# Interface substitutions in a minibinder against YoeB

The starting design is a 93-residue minibinder that rests two of its helices against the bacterial endoribonuclease YoeB. All structures and effects on binding described here are predicted by computation, and none has been measured.

Target sequence: MYLVKFARQAAKDARRLKSAGLDKKAKVLVAVVSKDPFGYPPAFEPLVGSLQGMYSRRINRQHRFVYEVIEGELEEGGVAYEGIVRVLSMWTHYESF

Starting design: SLEGFSKEDRTKGFLFFLYFVLRFQDIKDENPNLSHEEQIEVLKSLRKEIAAKLSPDVRAVFLYYYNLLLSAHKAGEFKSDMDIIDFVVMLGQ

Predicted structure:
Amino acid sequence: MYLVKFARQAAKDARRLKSAGLDKKAKVLVAVVSKDPFGYPPAFEPLVGSLQGMYSRRINRQHRFVYEVIEGELEEGGVAYEGIVRVLSMWTHYESF
Amino acid sequence: SLEGFSKEDRTKGFLFFLYFVLRFQDIKDENPNLSHEEQIEVLKSLRKEIAAKLSPDVRAVFLYYYNLLLSAHKAGEFKSDMDIIDFVVMLGQ
Repeated sequence: MYLVKFARQAAKDARRLKSAGLDKKAKVLVAVVSKDPFGYPPAFEPLVGSLQGMYSRRINRQHRFVYEVIEGELEEGGVAYEGIVRVLSMWTHYESF
Repeated sequence: SLEGFSKEDRTKGFLFFLYFVLRFQDIKDENPNLSHEEQIEVLKSLRKEIAAKLSPDVRAVFLYYYNLLLSAHKAGEFKSDMDIIDFVVMLGQ
């Protein structure tokens, strides 16, 4: 199990998704990457160029769930984790970068 | 109970169940006026499609979670779509 953390931009994006009624999909995707950052289905894509080393999962046509994976066992709140999934953004269409 | 399954098969089965939930959400978003009975038929149709692609042990784990969701939905336990998601996330804990 991976500890999911939200970067500052992703935390702002989460509020936007809630206002747009897309928070349900985001919540399921958090559960997916917490269980296995590379679990499929649903499909994920490694990003390229300036976003190399990051991964993307579809929220809808416009928005992507963008994250990085930091491997390494840790404990937080008495729970053991295999690593961290750091969610970087959720309101950007990566094709517009 | 899932006692008889490997950790790997339990993980895979639950991931396919989360995928099933995402597919169900997409169908509801595309068809916002589905009746309760129509939603049950969608759940059954998606179950058939996804289960057909799974190995026997992974399928058994997937069906375990599917039946919990179906039973709760039939019993009218969900007041909103977010209640469905909260139920699903709780099952993974």

Binder helix 1 supplies most of the interface. Its T11, F14 and L15 lie against target K35, its L18 and L22 cover a nonpolar patch around target V28, and its F16 and Y19 meet the loop carrying target P41 and P42. Further along, binder Q25, D26 and D29 gather around target K25. On helix 4, binder D81, M82, I85 and D86 face the stretch from target D23 to V28.

## Helix 4 against the target helix

The first candidate carries V89→W in binder helix 4 and is expected to reduce affinity sharply. The valine only grazes target K27 and A31, whereas the tryptophan lies against target V30 and A31. This added contact does not explain the loss, although such a large ring may disturb how the helix sits. Valine stays.

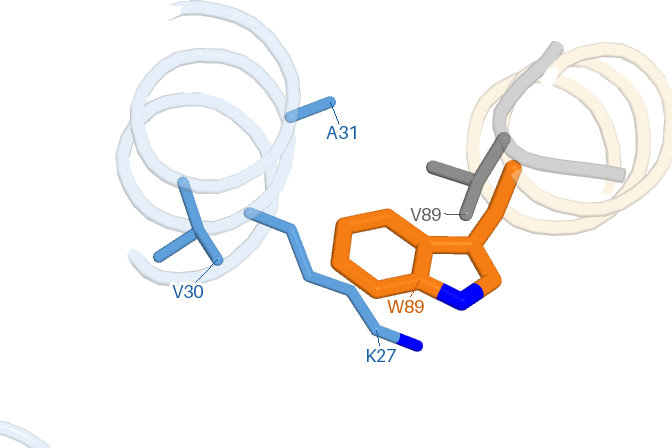
Binder V89→W near target K27, V30 and A31, with the old side chain in gray, the new one in orange and target residues in blue. The close-ups each come from a single predicted structure, whose polar contacts are dashed; the text counts only contacts that most of the models share.

With I85→N, one turn earlier in the binder, the modelled interface deteriorates severely. The isoleucine contacts target K24, K27 and V28, and the asparagine variant cannot be placed reliably on the target. A polar amide is probably a poor match for a valine and the hydrocarbon stems of two lysines.

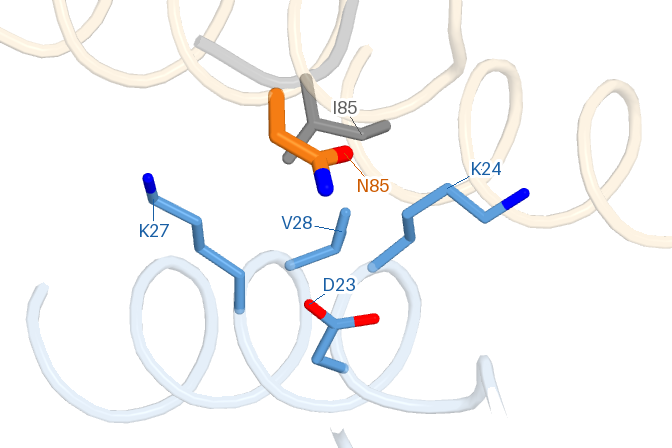
Binder I85→N, overlaid on the earlier design's pose, with target D23, K24, K27 and V28.

## Helix 1 against the target's prolines and lysines

The binder substitution Y19→I is expected to reduce affinity greatly. The tyrosine rests on target P41 and P42, and no dependable binding arrangement emerges with isoleucine. Aromatic rings often stack well on proline, and a shorter, branched side chain probably cannot supply the same flat surface.

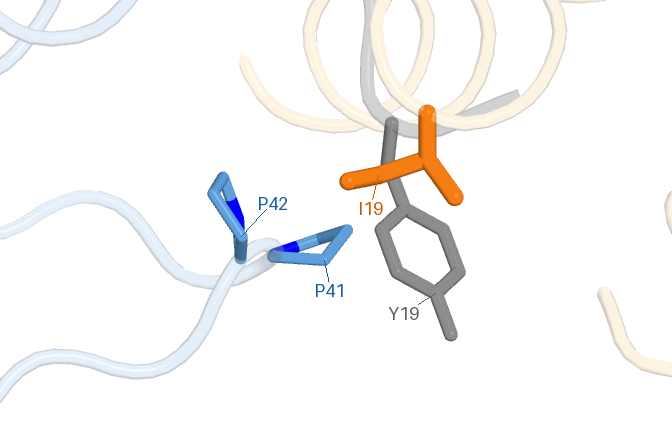
Binder Y19→I beside target P41 and P42.

A large deterioration of the modelled interface follows D29→N in the binder. The aspartate forms a salt bridge with target K25, while the variant's position on the target is uncertain. Asparagine has nearly the same shape but is neutral, which suggests that the negative charge matters here.

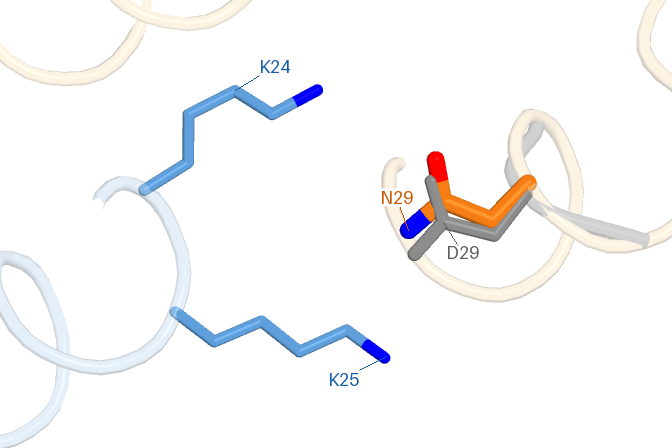
Binder D29→N, superimposed on the earlier design's pose, with target K24 and K25.

Near the other end of binder helix 1, T11→W is expected to reduce affinity substantially. The threonine touches target K35, but the tryptophan variant yields no trustworthy complex from which to read contacts. The ring may be too bulky for this edge of the site.

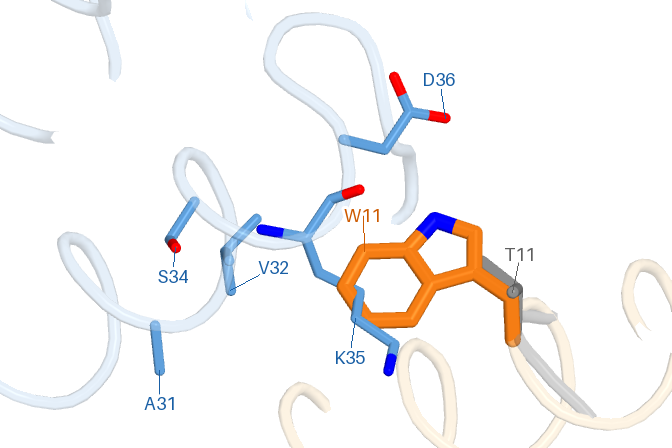
Binder T11→W, placed in the earlier design's pose, with target A31, V32, S34, K35 and D36.

The modelled interface deteriorates when the binder takes D29→E. Both acids form a salt bridge with target K25, so the extra methylene may give a less favorable geometry or more flexibility to restrain. The loss is smaller than with asparagine, consistent with charge mattering most and length also counting. The starting design remains the best design so far.

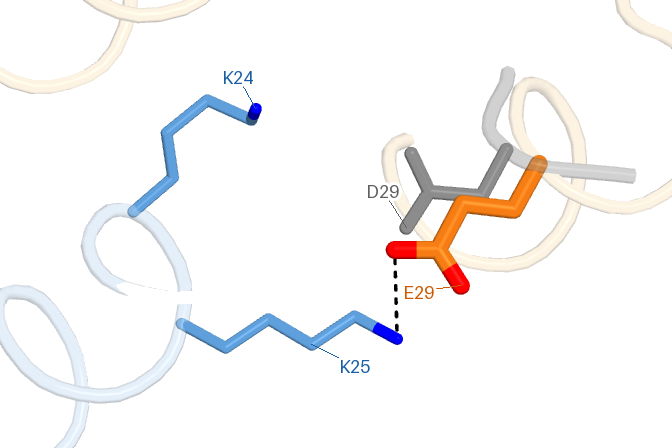
Binder D29→E alongside target K24 and K25.

## Around target K24, K25 and P41

In binder helix 4, I85→A is expected to enhance affinity greatly. The alanine keeps contact with target K24 and K27 but no longer reaches V28. Elsewhere, binder L22 gains contact with target L29, binder Q25 forms a hydrogen bond to the backbone of target K24, and binder V89 settles against target K27.

A smaller side chain plausibly lets both helices seat more closely. Given the result with asparagine, the position seems to favor a residue that is nonpolar as well as small. This candidate becomes the best design so far, and A85 is carried forward.

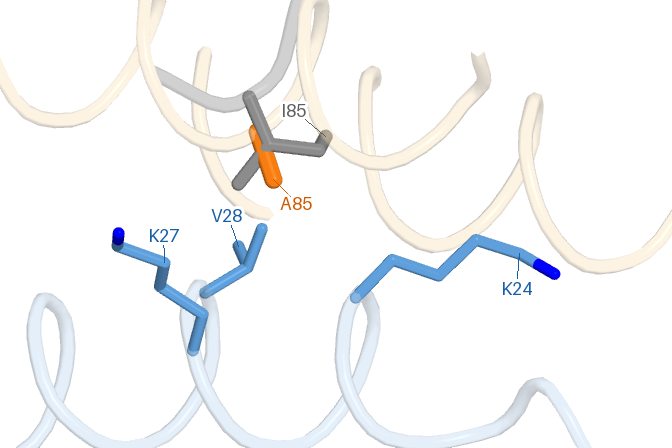
Binder I85→A facing target K24, K27 and V28.

The binder substitution F16→N leaves predicted affinity about the same. Asparagine contacts target P41 as phenylalanine does, so an aromatic ring appears dispensable at this position. The substitution is not kept.

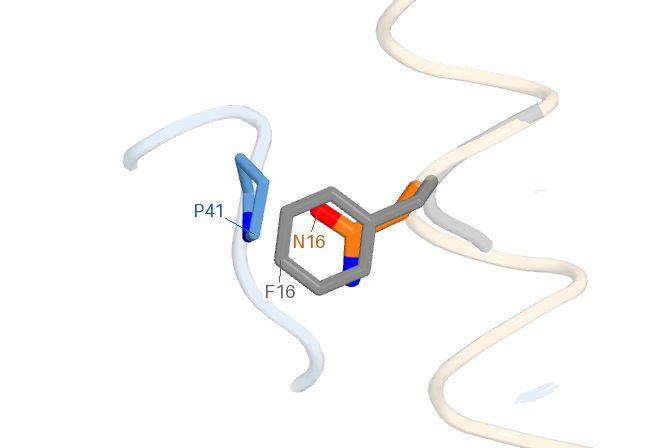
Binder F16→N next to target P41.

With D26→G in the binder, the modelled interface deteriorates markedly. The acid that pairs with target K25 is removed, and the variant has no reliable placement. Glycine also tends to destabilize helices, so the lost charge and a looser backbone could both contribute. Aspartate is retained.

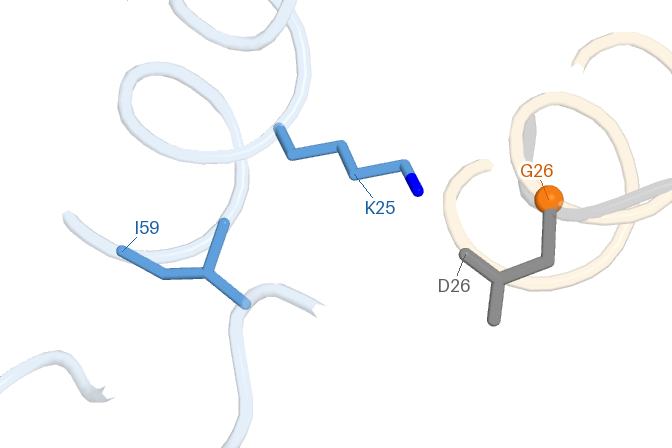
Binder D26→G, overlaid on the earlier design's pose, with target K25 and I59.

At the adjacent binder position, Q25→F is expected to enhance affinity. Phenylalanine gives up the hydrogen bond to the backbone of target K24 but still lies against target K24 and K25, and binder L22 picks up contact with target K25, as it had at the start. The ring probably covers the lysine stems well enough to outweigh the lost bond. The best design so far now carries both F25 and A85.

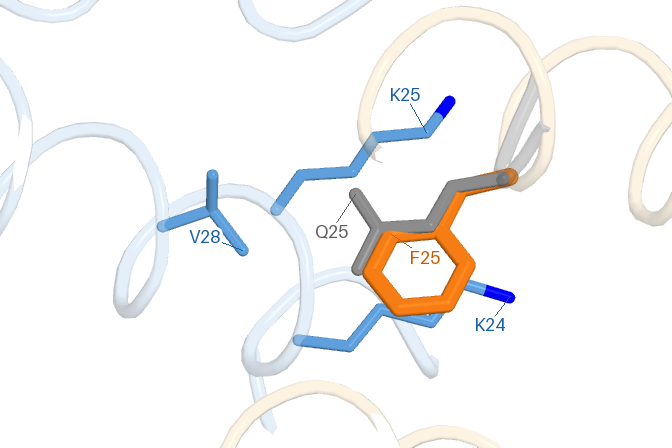
Binder Q25→F beside target K24, K25 and V28.

## Along the length of helix 1

A steep drop in predicted affinity accompanies D26→Y in the binder. In the best design so far, the aspartate forms salt bridges with both target K25 and R58, whereas tyrosine only brushes them. Together with the glycine result, this points to a need for negative charge between the two basic side chains.

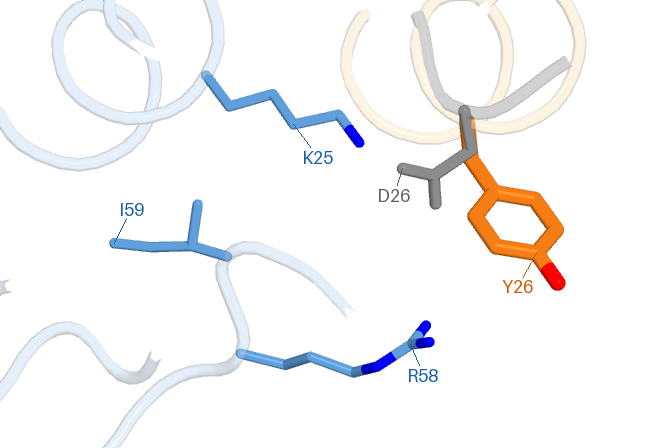
Binder D26→Y with target K25, R58 and I59.

The modelled interface is essentially unchanged in quality by binder T11→D. Aspartate keeps the contact with target K35 and adds a salt bridge to it. An ion pair at the rim may gain little over the interactions both charges already make with water. Threonine stays.

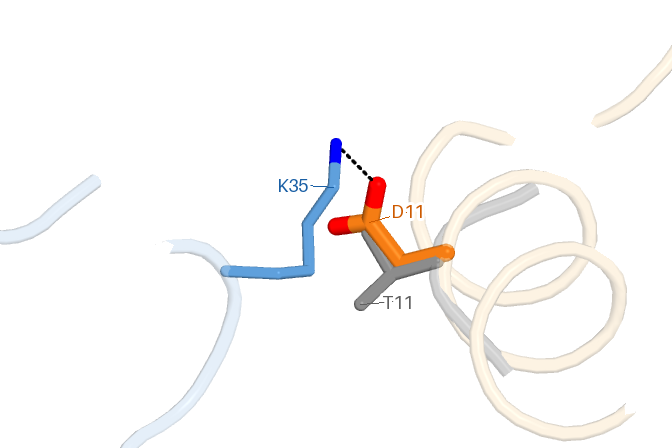
Binder T11→D next to target K35.

Introducing L18→R into the binder is expected to reduce affinity strongly. Leucine covers target V28, A31 and V32, while arginine keeps only the valines. Binder T11 and F14 also lose target K35, and binder L15 loses target V32, although binder M82 gains contact with target K27. A long, charged side chain on this nonpolar patch probably displaces the early turns of helix 1.

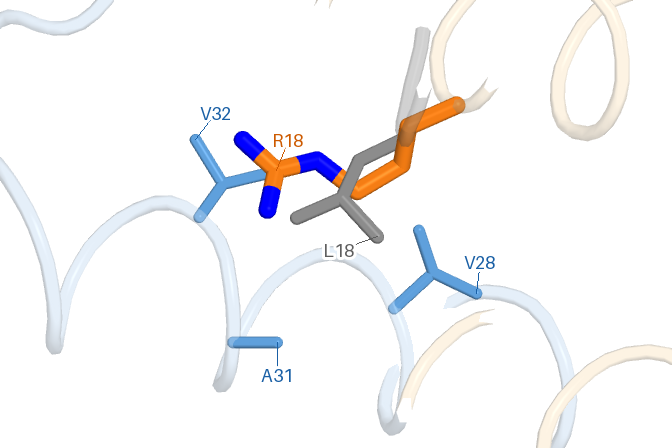
Binder L18→R facing target V28, A31 and V32.

With binder T11→E, expected affinity holds roughly level. Unlike threonine, glutamate makes no persistent contact with the target. Binder L15 also loses its contact with target K35, while the backbone of binder G92 gains a hydrogen bond to that lysine. These changes may offset one another, and the substitution is not adopted.

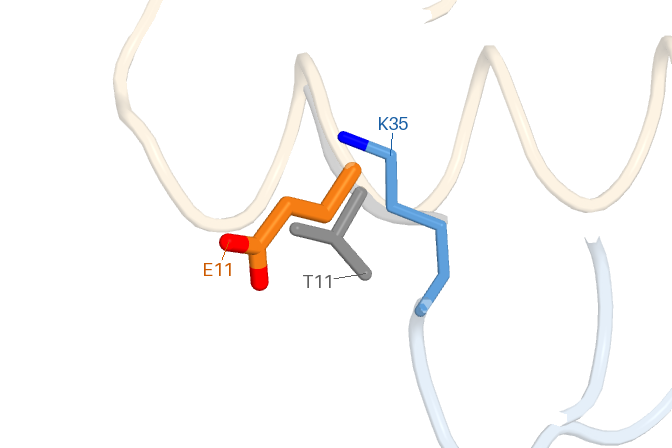
Binder T11→E shown with target K35.

The modelled interface neither improves nor deteriorates appreciably with binder F16→L. Leucine takes over the contact with target P41, and binder L22 loses its contact with target P42 at no evident cost. As with asparagine, the position appears tolerant. Phenylalanine remains in place.

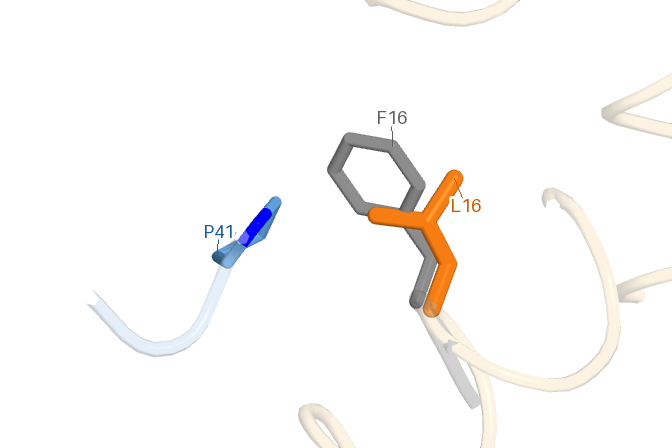
Binder F16→L beside target P41.

The charge reversal E30→K in the binder is expected to reduce affinity. Neither side chain touches the target consistently, so direct contacts do not explain the result. One possibility is longer-range repulsion, since the nearby target surface is rich in lysine and arginine. Glutamate is retained.

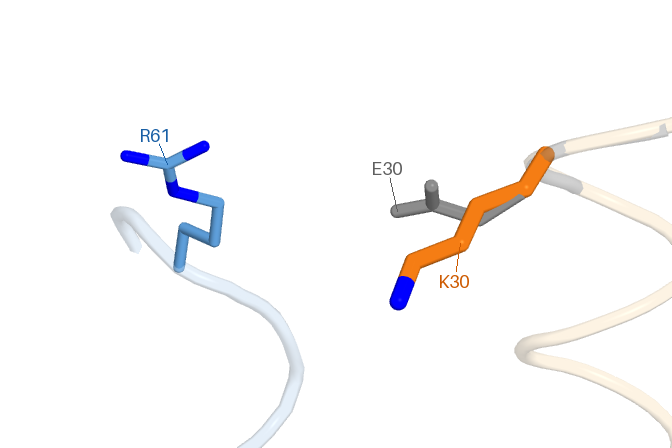
Binder E30→K shown with target R61.

Predicted affinity shows no clear change with binder L15→M. Methionine preserves the contacts with target V32 and K35 and also reaches target G39. Its greater flexibility may cancel any benefit of the extra reach, and leucine stays.

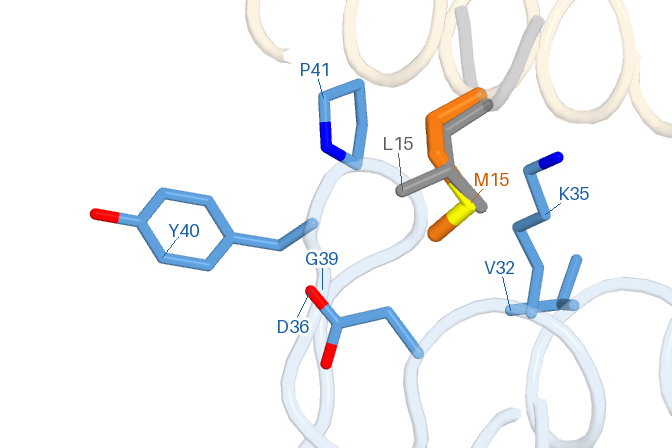
Binder L15→M among target V32, K35, D36, G39, Y40 and P41.

The candidate with binder F16→Y is predicted to bind about as well as the best design so far. Either ring rests on target P41, and the added hydroxyl brings no new contact. The substitution is not carried forward.

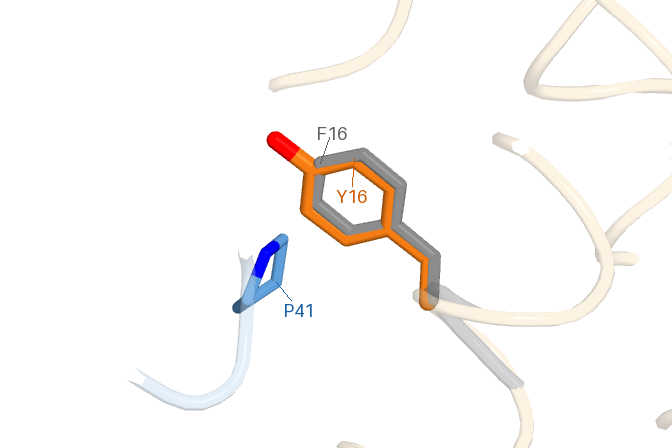
Binder F16→Y next to target P41.

## The interface as a whole

The best design overall combines I85→A and Q25→F. Its complex is modelled with confidence, and its expected affinity is far higher than that of the starting design.

Final design: SLEGFSKEDRTKGFLFFLYFVLRFFDIKDENPNLSHEEQIEVLKSLRKEIAAKLSPDVRAVFLYYYNLLLSAHKAGEFKSDMDIADFVVMLGQ

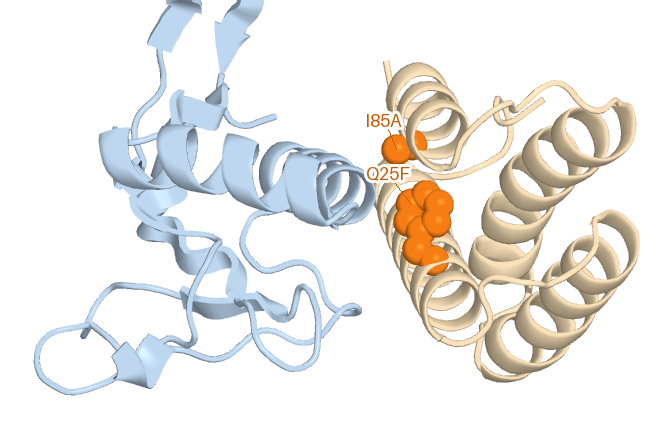
The final complex, with the target in pale blue, the binder in pale orange and the substituted binder side chains F25 and A85 as orange spheres.

The predictions favor a binder with a nonpolar center bordered by acids. In the center, binder L18 and L22 cover the patch formed by target V28, L29, A31 and V32, and the aromatic ring of binder Y19 lies on target P41 and P42. A phenyl ring at binder position 25 suits the stems of target K24 and K25, while binder position 85 does best with a small, nonpolar side chain.

At the border, the predictions favor aspartate at binder positions 26 and 29, which between them pair with target K24, K25 and R58. Binder D81 and D86 add salt bridges to target K24 and K27, though no candidate tests their contribution. Binder position 16 accepts varied side chains, position 15 accepts methionine and position 11 accepts either acid, all without clear gain.

In the binder, the predictions argue against tryptophan at 11 or 89, a positive charge at 18 or 30, a polar amide at 85, and loss of the ring at 19 or of the acids at 26 and 29.